How could a small antibody domain hold on to a mostly helical surface where greasy leucine, valine and phenylalanine side chains lay right beside arginine, lysine and glutamine? Covering the nonpolar groups would release water, but any charge or polar group buried along with them would need a new partner. That was the problem posed by our target, a bacterial anti-sigma factor antagonist.

Target sequence: MAFNIESEIINNAAKLTLIGELDGGTAPLFKEKIEEVAQAEISKLVLMMDQLEYMSSAGLRILVFAKQKMGSGVEIFLVGTQEMVNDTIEQTGLHHSFHLVESYDFHS

Starting nanobody: QVQLQESGGGLVQAGGSLRLSCAASGSLADVDFAGWYRQAPGKQREFVAISVDGITLYAGSVKGRFTISRDNAKNTVYLQMNSLEPEDTAVYYCNVINERGNYWGQGTQVTVSA

Folding the sequences together gives this model.
Amino acid sequence: MAFNIESEIINNAAKLTLIGELDGGTAPLFKEKIEEVAQAEISKLVLMMDQLEYMSSAGLRILVFAKQKMGSGVEIFLVGTQEMVNDTIEQTGLHHSFHLVESYDFHS
Amino acid sequence: QVQLQESGGGLVQAGGSLRLSCAASGSLADVDFAGWYRQAPGKQREFVAISVDGITLYAGSVKGRFTISRDNAKNTVYLQMNSLEPEDTAVYYCNVINERGNYWGQGTQVTVSA
Repeated sequence: MAFNIESEIINNAAKLTLIGELDGGTAPLFKEKIEEVAQAEISKLVLMMDQLEYMSSAGLRILVFAKQKMGSGVEIFLVGTQEMVNDTIEQTGLHHSFHLVESYDFHS
Repeated sequence: QVQLQESGGGLVQAGGSLRLSCAASGSLADVDFAGWYRQAPGKQREFVAISVDGITLYAGSVKGRFTISRDNAKNTVYLQMNSLEPEDTAVYYCNVINERGNYWGQGTQVTVSA
């Protein structure tokens, strides 16, 4: 499946929806979106990942970039990670640096 | 394939320093991700420090005390550990990830006595 990423600012959260396969060829698109939303005044970065079917080490690299780029004042949520993607994140221990959740409520 | 071997662990008094080395027997040229992790008895493995694309991240408990670095000429990743505390006692693991796989060393014991 072709990779697609959409972004939206909702209150103080940046919502990024990741669809398809995230690899070395598509990671630059993800990085660009992180850089765009980092310019906004946000306190939360919310990655909707329930339609992300695959993530390589290149995708992990961008998650690390996002953590540094956003700084300590921005909480990062990984929402709805599929089993294969979740296993990749957990193998590195990065799941301790992010909020892995099944759902996120933008209206609370 | 990459084989990793940690060294430099041992027993040290609180406040002391150690430098861990992780020697790779394969190429690190295409490494996307290099890191140090630790596991204390009865606890989950946790990240300590990671290095990717010139970006470093540290666990909050070690920030300012530990420094990750690489020596590409020696194919080696280092962890400099200063101001060690008893809570740093754990087996420390080196980790490298590239497009072909996820590689772990066997670990080196670090014990910090009060």

The structures and outcomes in this story all came from computer prediction, and none was measured. Residues were numbered sequentially along each chain, with no antibody numbering scheme.

In the starting model, the binder's CDR1 set D32 against target S57 and R61, and F33 against target T92 and L94. CDR2 lay along the target stretch from R61 to Q68, CDR3 reached target S57 and Q91, and framework Y37 hydrogen-bonded to the backbone of target T92. Each variant was compared with the parent sequence, meaning the best design up to that point, and every substitution was in the binder.

We began with I97Y, in CDR3, which ranked better. The isoleucine had rested on target S57, whereas the tyrosine lay across target L60, Q91 and T92. Binder N102 lost its hydrogen bond to target Q91, but the ring's broader coverage probably outweighed that. Y97 entered the parent sequence.

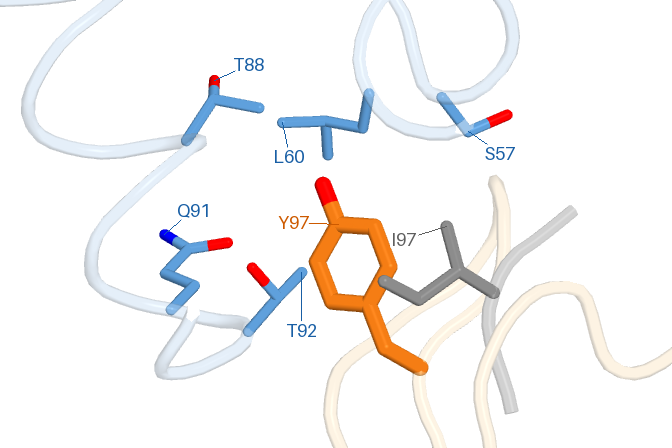
I97Y beside target S57, L60, Q91 and T92, with the old side chain gray, the new one orange and target residues blue. Dashes in these pictures mark polar contacts in a single prediction; the text goes by what most predictions agree on, which may be fewer bonds.

With V52D, in CDR2, predicted binding was far weaker. The valine had sat against target R61 and V64, and the variant could not be placed reliably on the target. An acid near arginine might have looked attractive, but pressing a carboxylate against V64 would presumably have stripped its water at a high cost. Valine stayed.

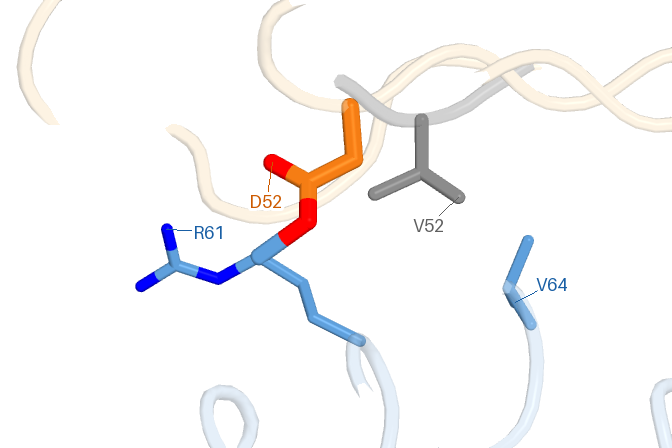
V52D with target R61 and V64.

V31E+I55N+E99D strengthened the modelled interaction. In CDR1, E31 reached target R61, where the valine had made no lasting contact. In CDR2, N55 kept only target Q68 from the isoleucine's patch of V64, F65 and Q68, while the backbone of binder T56 gained a hydrogen bond to Q68. In CDR3, D99 preserved the glutamate's hydrogen bond to target S57 and also bonded to its backbone. Binder D32, meanwhile, let go of target S57 and R61. No single substitution could take the credit, and all three were carried forward.

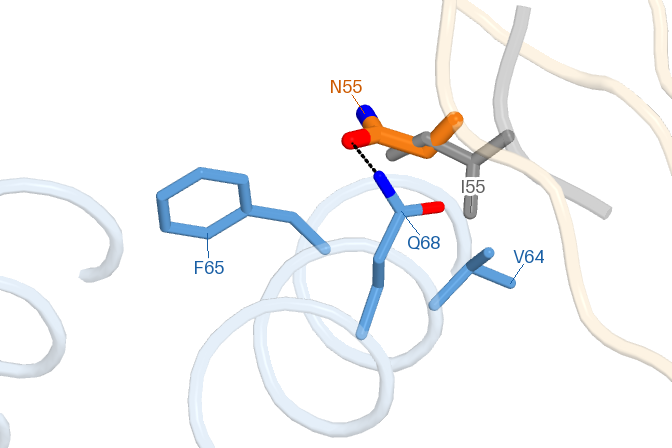
I55N with target V64, F65 and Q68.

L57I+N102S also ranked better, and both substitutions were kept. In CDR2, the isoleucine retained the leucine's contacts with target V64 and K67 and added L94. In CDR3, N102 had only grazed target Q91, and the serine made no persistent contact. Binder Y97 now hydrogen-bonded to target Q91, though it slipped off L60. Either substitution might have been responsible.

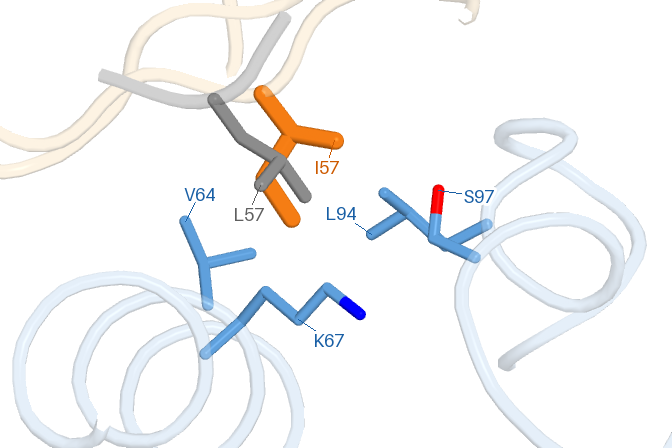
L57I with target V64, K67, L94 and S97.

Y97W was expected to hurt binding. The tryptophan covered target L60 and T92 but gave up both the packing and the hydrogen bond that tyrosine had with target Q91. A larger ring was apparently no replacement for that polar partnership, and the parent sequence kept its tyrosine.

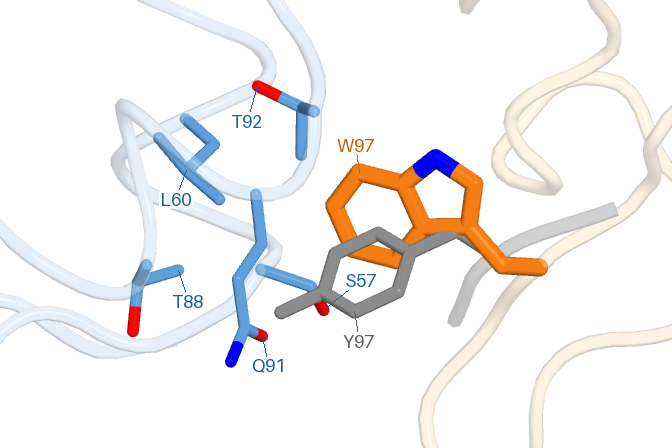
Y97W among target S57, L60, T88, Q91 and T92.

N55T ranked worse too. The parent's asparagine lay against target F65 and Q68, while the threonine touched V64 and hydrogen-bonded to Q68. That new bond came at a price, as the binder's T56 backbone lost its bond to target Q68 and binder Y97 lost its bond to target Q91. The branched side chain may have nudged the binder out of register, and it was dropped.

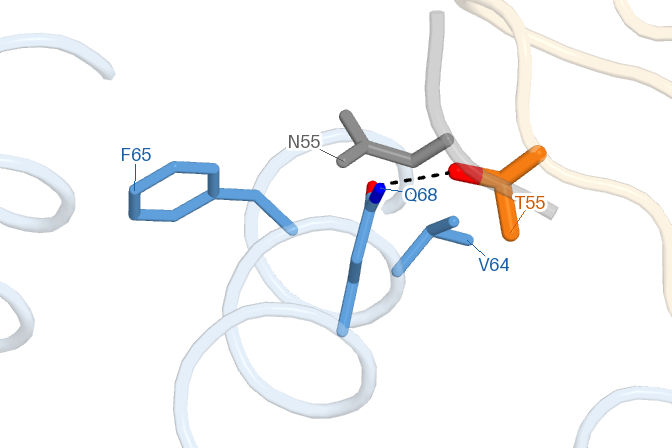
N55T with target V64, F65 and Q68.

For F33L+N55T+N98T, the modelled interaction became much weaker. In CDR1, the phenylalanine had spanned target S57, L60 and R61, but the leucine met only L60. Binder T55 traded target F65 for V64, and T98 in CDR3 brushed target S57, where asparagine had no stable contact. Binder Y97 again lost its hydrogen bond to target Q91. The blame could not be divided among the three, and none was kept.

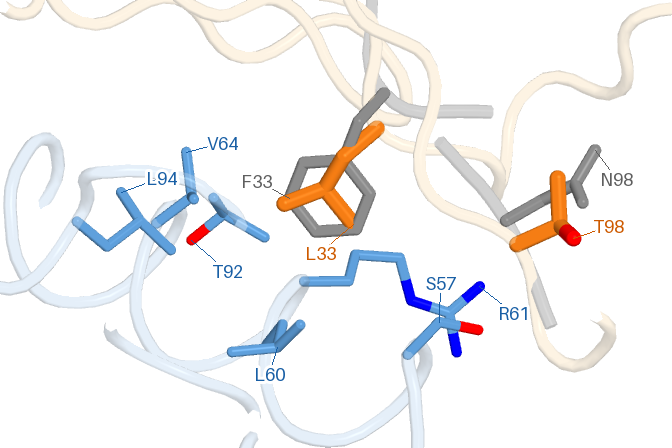
F33L and N98T with target S57, L60, R61, V64, T92 and L94.

F33L alone gave stronger predicted binding and joined the parent sequence. The leucine held target S57 and L60 but left R61, which binder D53 now leaned against. Binder F47 and I50 also reached target G93 and L94, respectively, so the smaller side chain seemed to let its neighbors settle in. Notice that a helpful substitution had been hidden inside the previous, unfavorable combination.

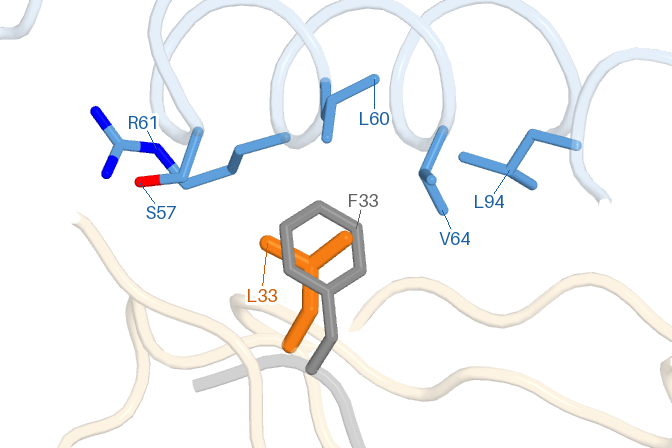
F33L with target S57, L60, R61, V64 and L94.

N55V+T56Y+Y97Q ranked far worse and was discarded. In the parent sequence, N55 had contacted target F65 and Q68, the T56 backbone had bonded to Q68, and Y97 had covered target L60, Q91 and T92. The variant yielded no trustworthy complex, so there were no new contacts to compare. Disturbing CDR2 and CDR3 together may simply have removed too much support.

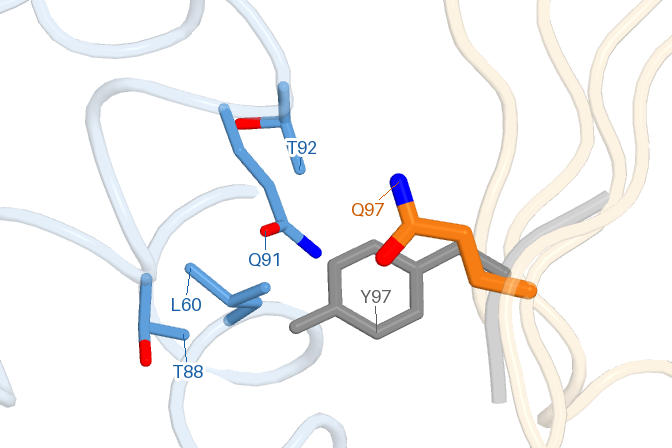
Y97Q near target L60, T88, Q91 and T92, with the variant laid onto the earlier design's pose.

Predicted binding was also much weaker for D53W+Y97T+N98S. In CDR2, the tryptophan lay on target R61 and I62 but could not reproduce the aspartate's salt bridge to R61. Binder T97 only skimmed target S57 and T92, without the tyrosine's coverage or its bond to Q91, and S98 was as marginal as the asparagine had been. Either the missing charge or the missing ring could have been costly. The parent sequence stood.

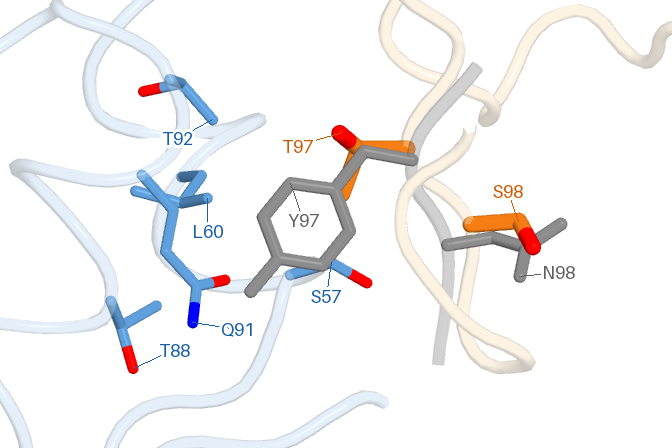
Y97T and N98S with target S57, L60, T88, Q91 and T92.

I57R was expected to hurt a great deal, and was set aside. The binder's isoleucine had nestled among target V64, K67, L94 and S97. Arginine kept only K67 and L94, and it brought a positive charge close to that lysine, making repulsion the likely explanation. The binder's T56 backbone also lost its bond to target Q68.

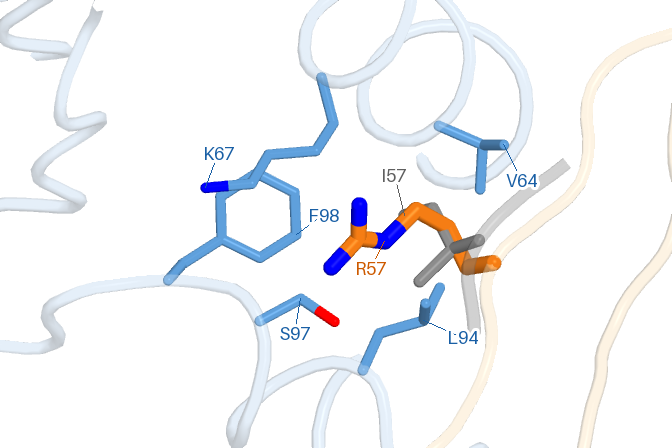
I57R among target V64, K67, L94, S97 and F98.

I57E, by contrast, made the modelled interaction stronger. Glutamate gave up the isoleucine's contact with target V64, but it stayed against target K67, L94 and S97 and added a hydrogen bond to that serine. Its negative charge plausibly suited the nearby lysine, although no salt bridge appeared. E57 became part of the parent sequence.

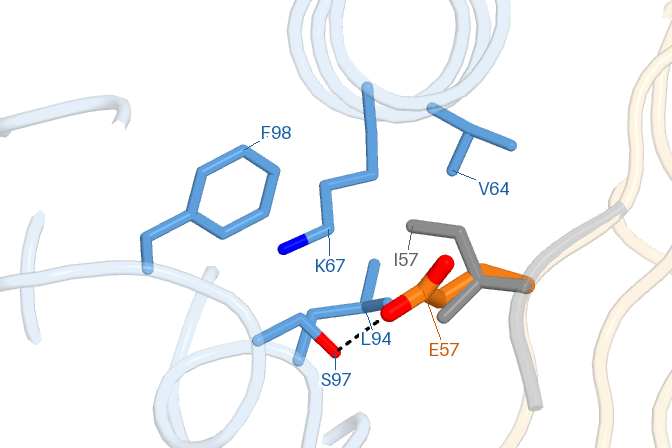
I57E among target V64, K67, L94, S97 and F98.

V52W+E57L ranked far below its parent and was not retained. The tryptophan extended the valine's reach from target R61 and V64 to F65 and Q68. The leucine touched target V64 and K67, abandoning L94 and the hydrogen bond to target S97. Binder F47 and D53 also lost their packing on target G93 and R61. The bulky ring may have displaced its neighbors, but its effect was entangled with the loss of the glutamate.

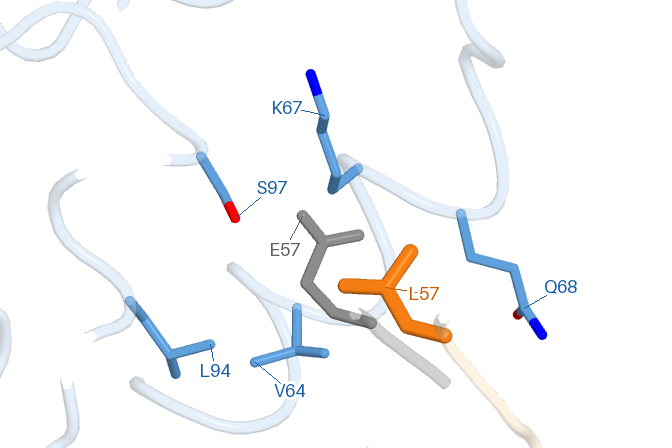
E57L with target V64, K67, Q68, L94 and S97.

The reversal L33F weakened predicted binding sharply. Phenylalanine added target R61 to the leucine's contacts with target S57 and L60, yet binder D53 no longer packed against R61, and binder Y97 came off L60. This agreed with the earlier suggestion that a ring here crowded other interface residues. Leucine remained.

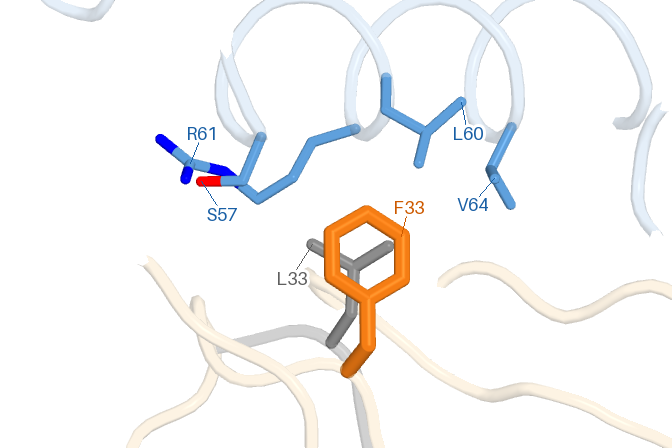
L33F with target S57, L60, R61 and V64.

Y97E ranked far worse, and tyrosine stayed in place. The ring had covered target S57, L60, Q91 and T92 while hydrogen-bonding to Q91, and with glutamate no convincing binding mode emerged. A flexible, charged side chain was probably a poor cover for this uncharged, partly nonpolar patch.

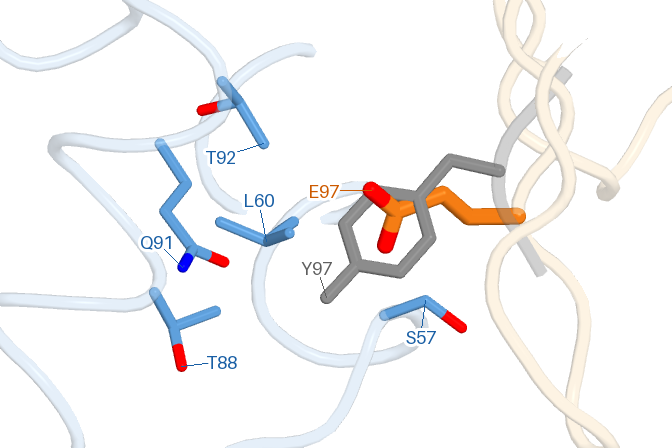
Y97E near target S57, L60, T88, Q91 and T92.

With I50A, in CDR2, the modelled interaction was far weaker. The isoleucine had made only glancing contact with target V64 and L94, and alanine made none that lasted, so direct contacts hardly explained so large an effect. Binder L33 left target S57 and binder N55 lost a hydrogen bond to target Q68, suggesting that I50 braced the surrounding loops. The isoleucine was retained.

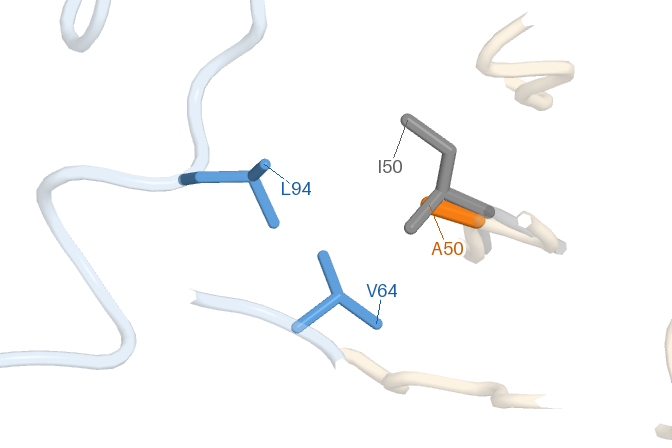
I50A with target V64 and L94.

G54P, also in CDR2, was expected to hurt substantially and was rejected. Glycine and proline alike just brushed target Q68. Binder D53 lost its packing on target R61, but small gains appeared elsewhere, so the contacts gave no clear answer. Proline may have forbidden a backbone turn that glycine allowed.

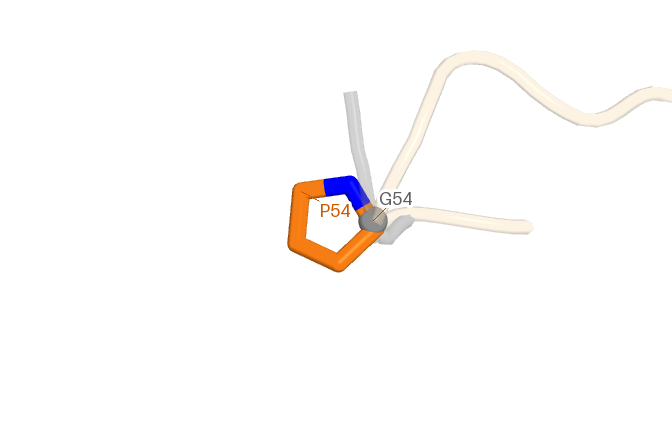
G54P, with no target residue close enough to be drawn.

E57L on its own ranked worse, so glutamate stayed. The leucine still touched target K67 and S97, but it lost L94 and could not hydrogen-bond to the serine. Binder N55 also lost its contact with target V64 and its bond to Q68. The result supported the idea that this spot rewarded an acidic hydrogen-bond acceptor over a purely greasy group.

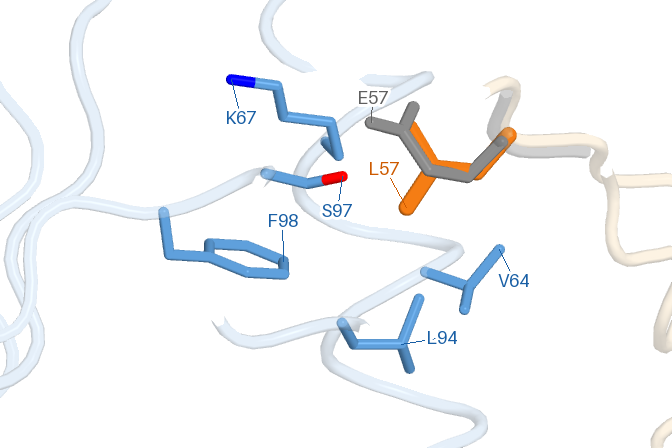
E57L among target V64, K67, L94, S97 and F98.

That left the I57E variant as the best design overall. Relative to the start it carried V31E+F33L+I55N+L57E+I97Y+E99D+N102S, it ranked far better, and its interface was predicted with confidence.

Final nanobody: QVQLQESGGGLVQAGGSLRLSCAASGSLADEDLAGWYRQAPGKQREFVAISVDGNTEYAGSVKGRFTISRDNAKNTVYLQMNSLEPEDTAVYYCNVYNDRGSYWGQGTQVTVSA

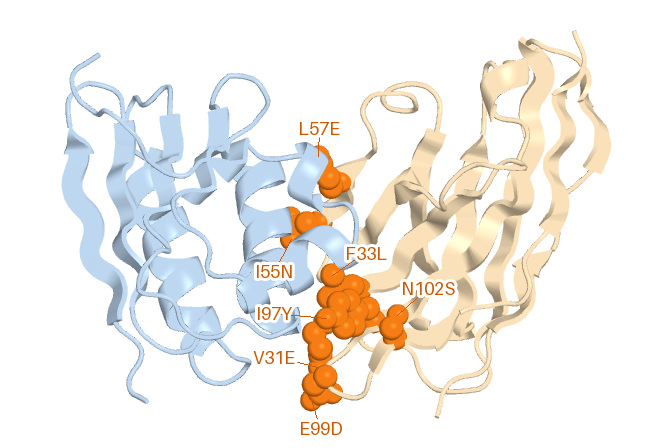
The final complex, with the target pale blue, the binder pale orange and side chains that differ from the start as orange spheres.

So what did this target want? The predictions favored a tyrosine at binder position 97, covering target L60 and T92 and hydrogen-bonding to Q91, with a compact leucine at binder 33 against target S57 and L60. In CDR2 they favored nonpolar I50 and V52 near target V64, flexible G54, N55 and the T56 backbone bonding to target Q68, and a glutamate at binder 57 beside target K67 and S97. Acidic E31 and D53 on the binder flanked target R61, and framework Y37 and F47 met target T92 and G93, although none of these four was tested alone.

The predictions argued against a positive charge facing target K67, an acid at binder 52 or 97, larger rings at binder 33 or 97, threonine at 55, alanine at 50 and proline at 54. Above all, they favored side chains that matched the local chemistry and left room for their neighbors to reach the target.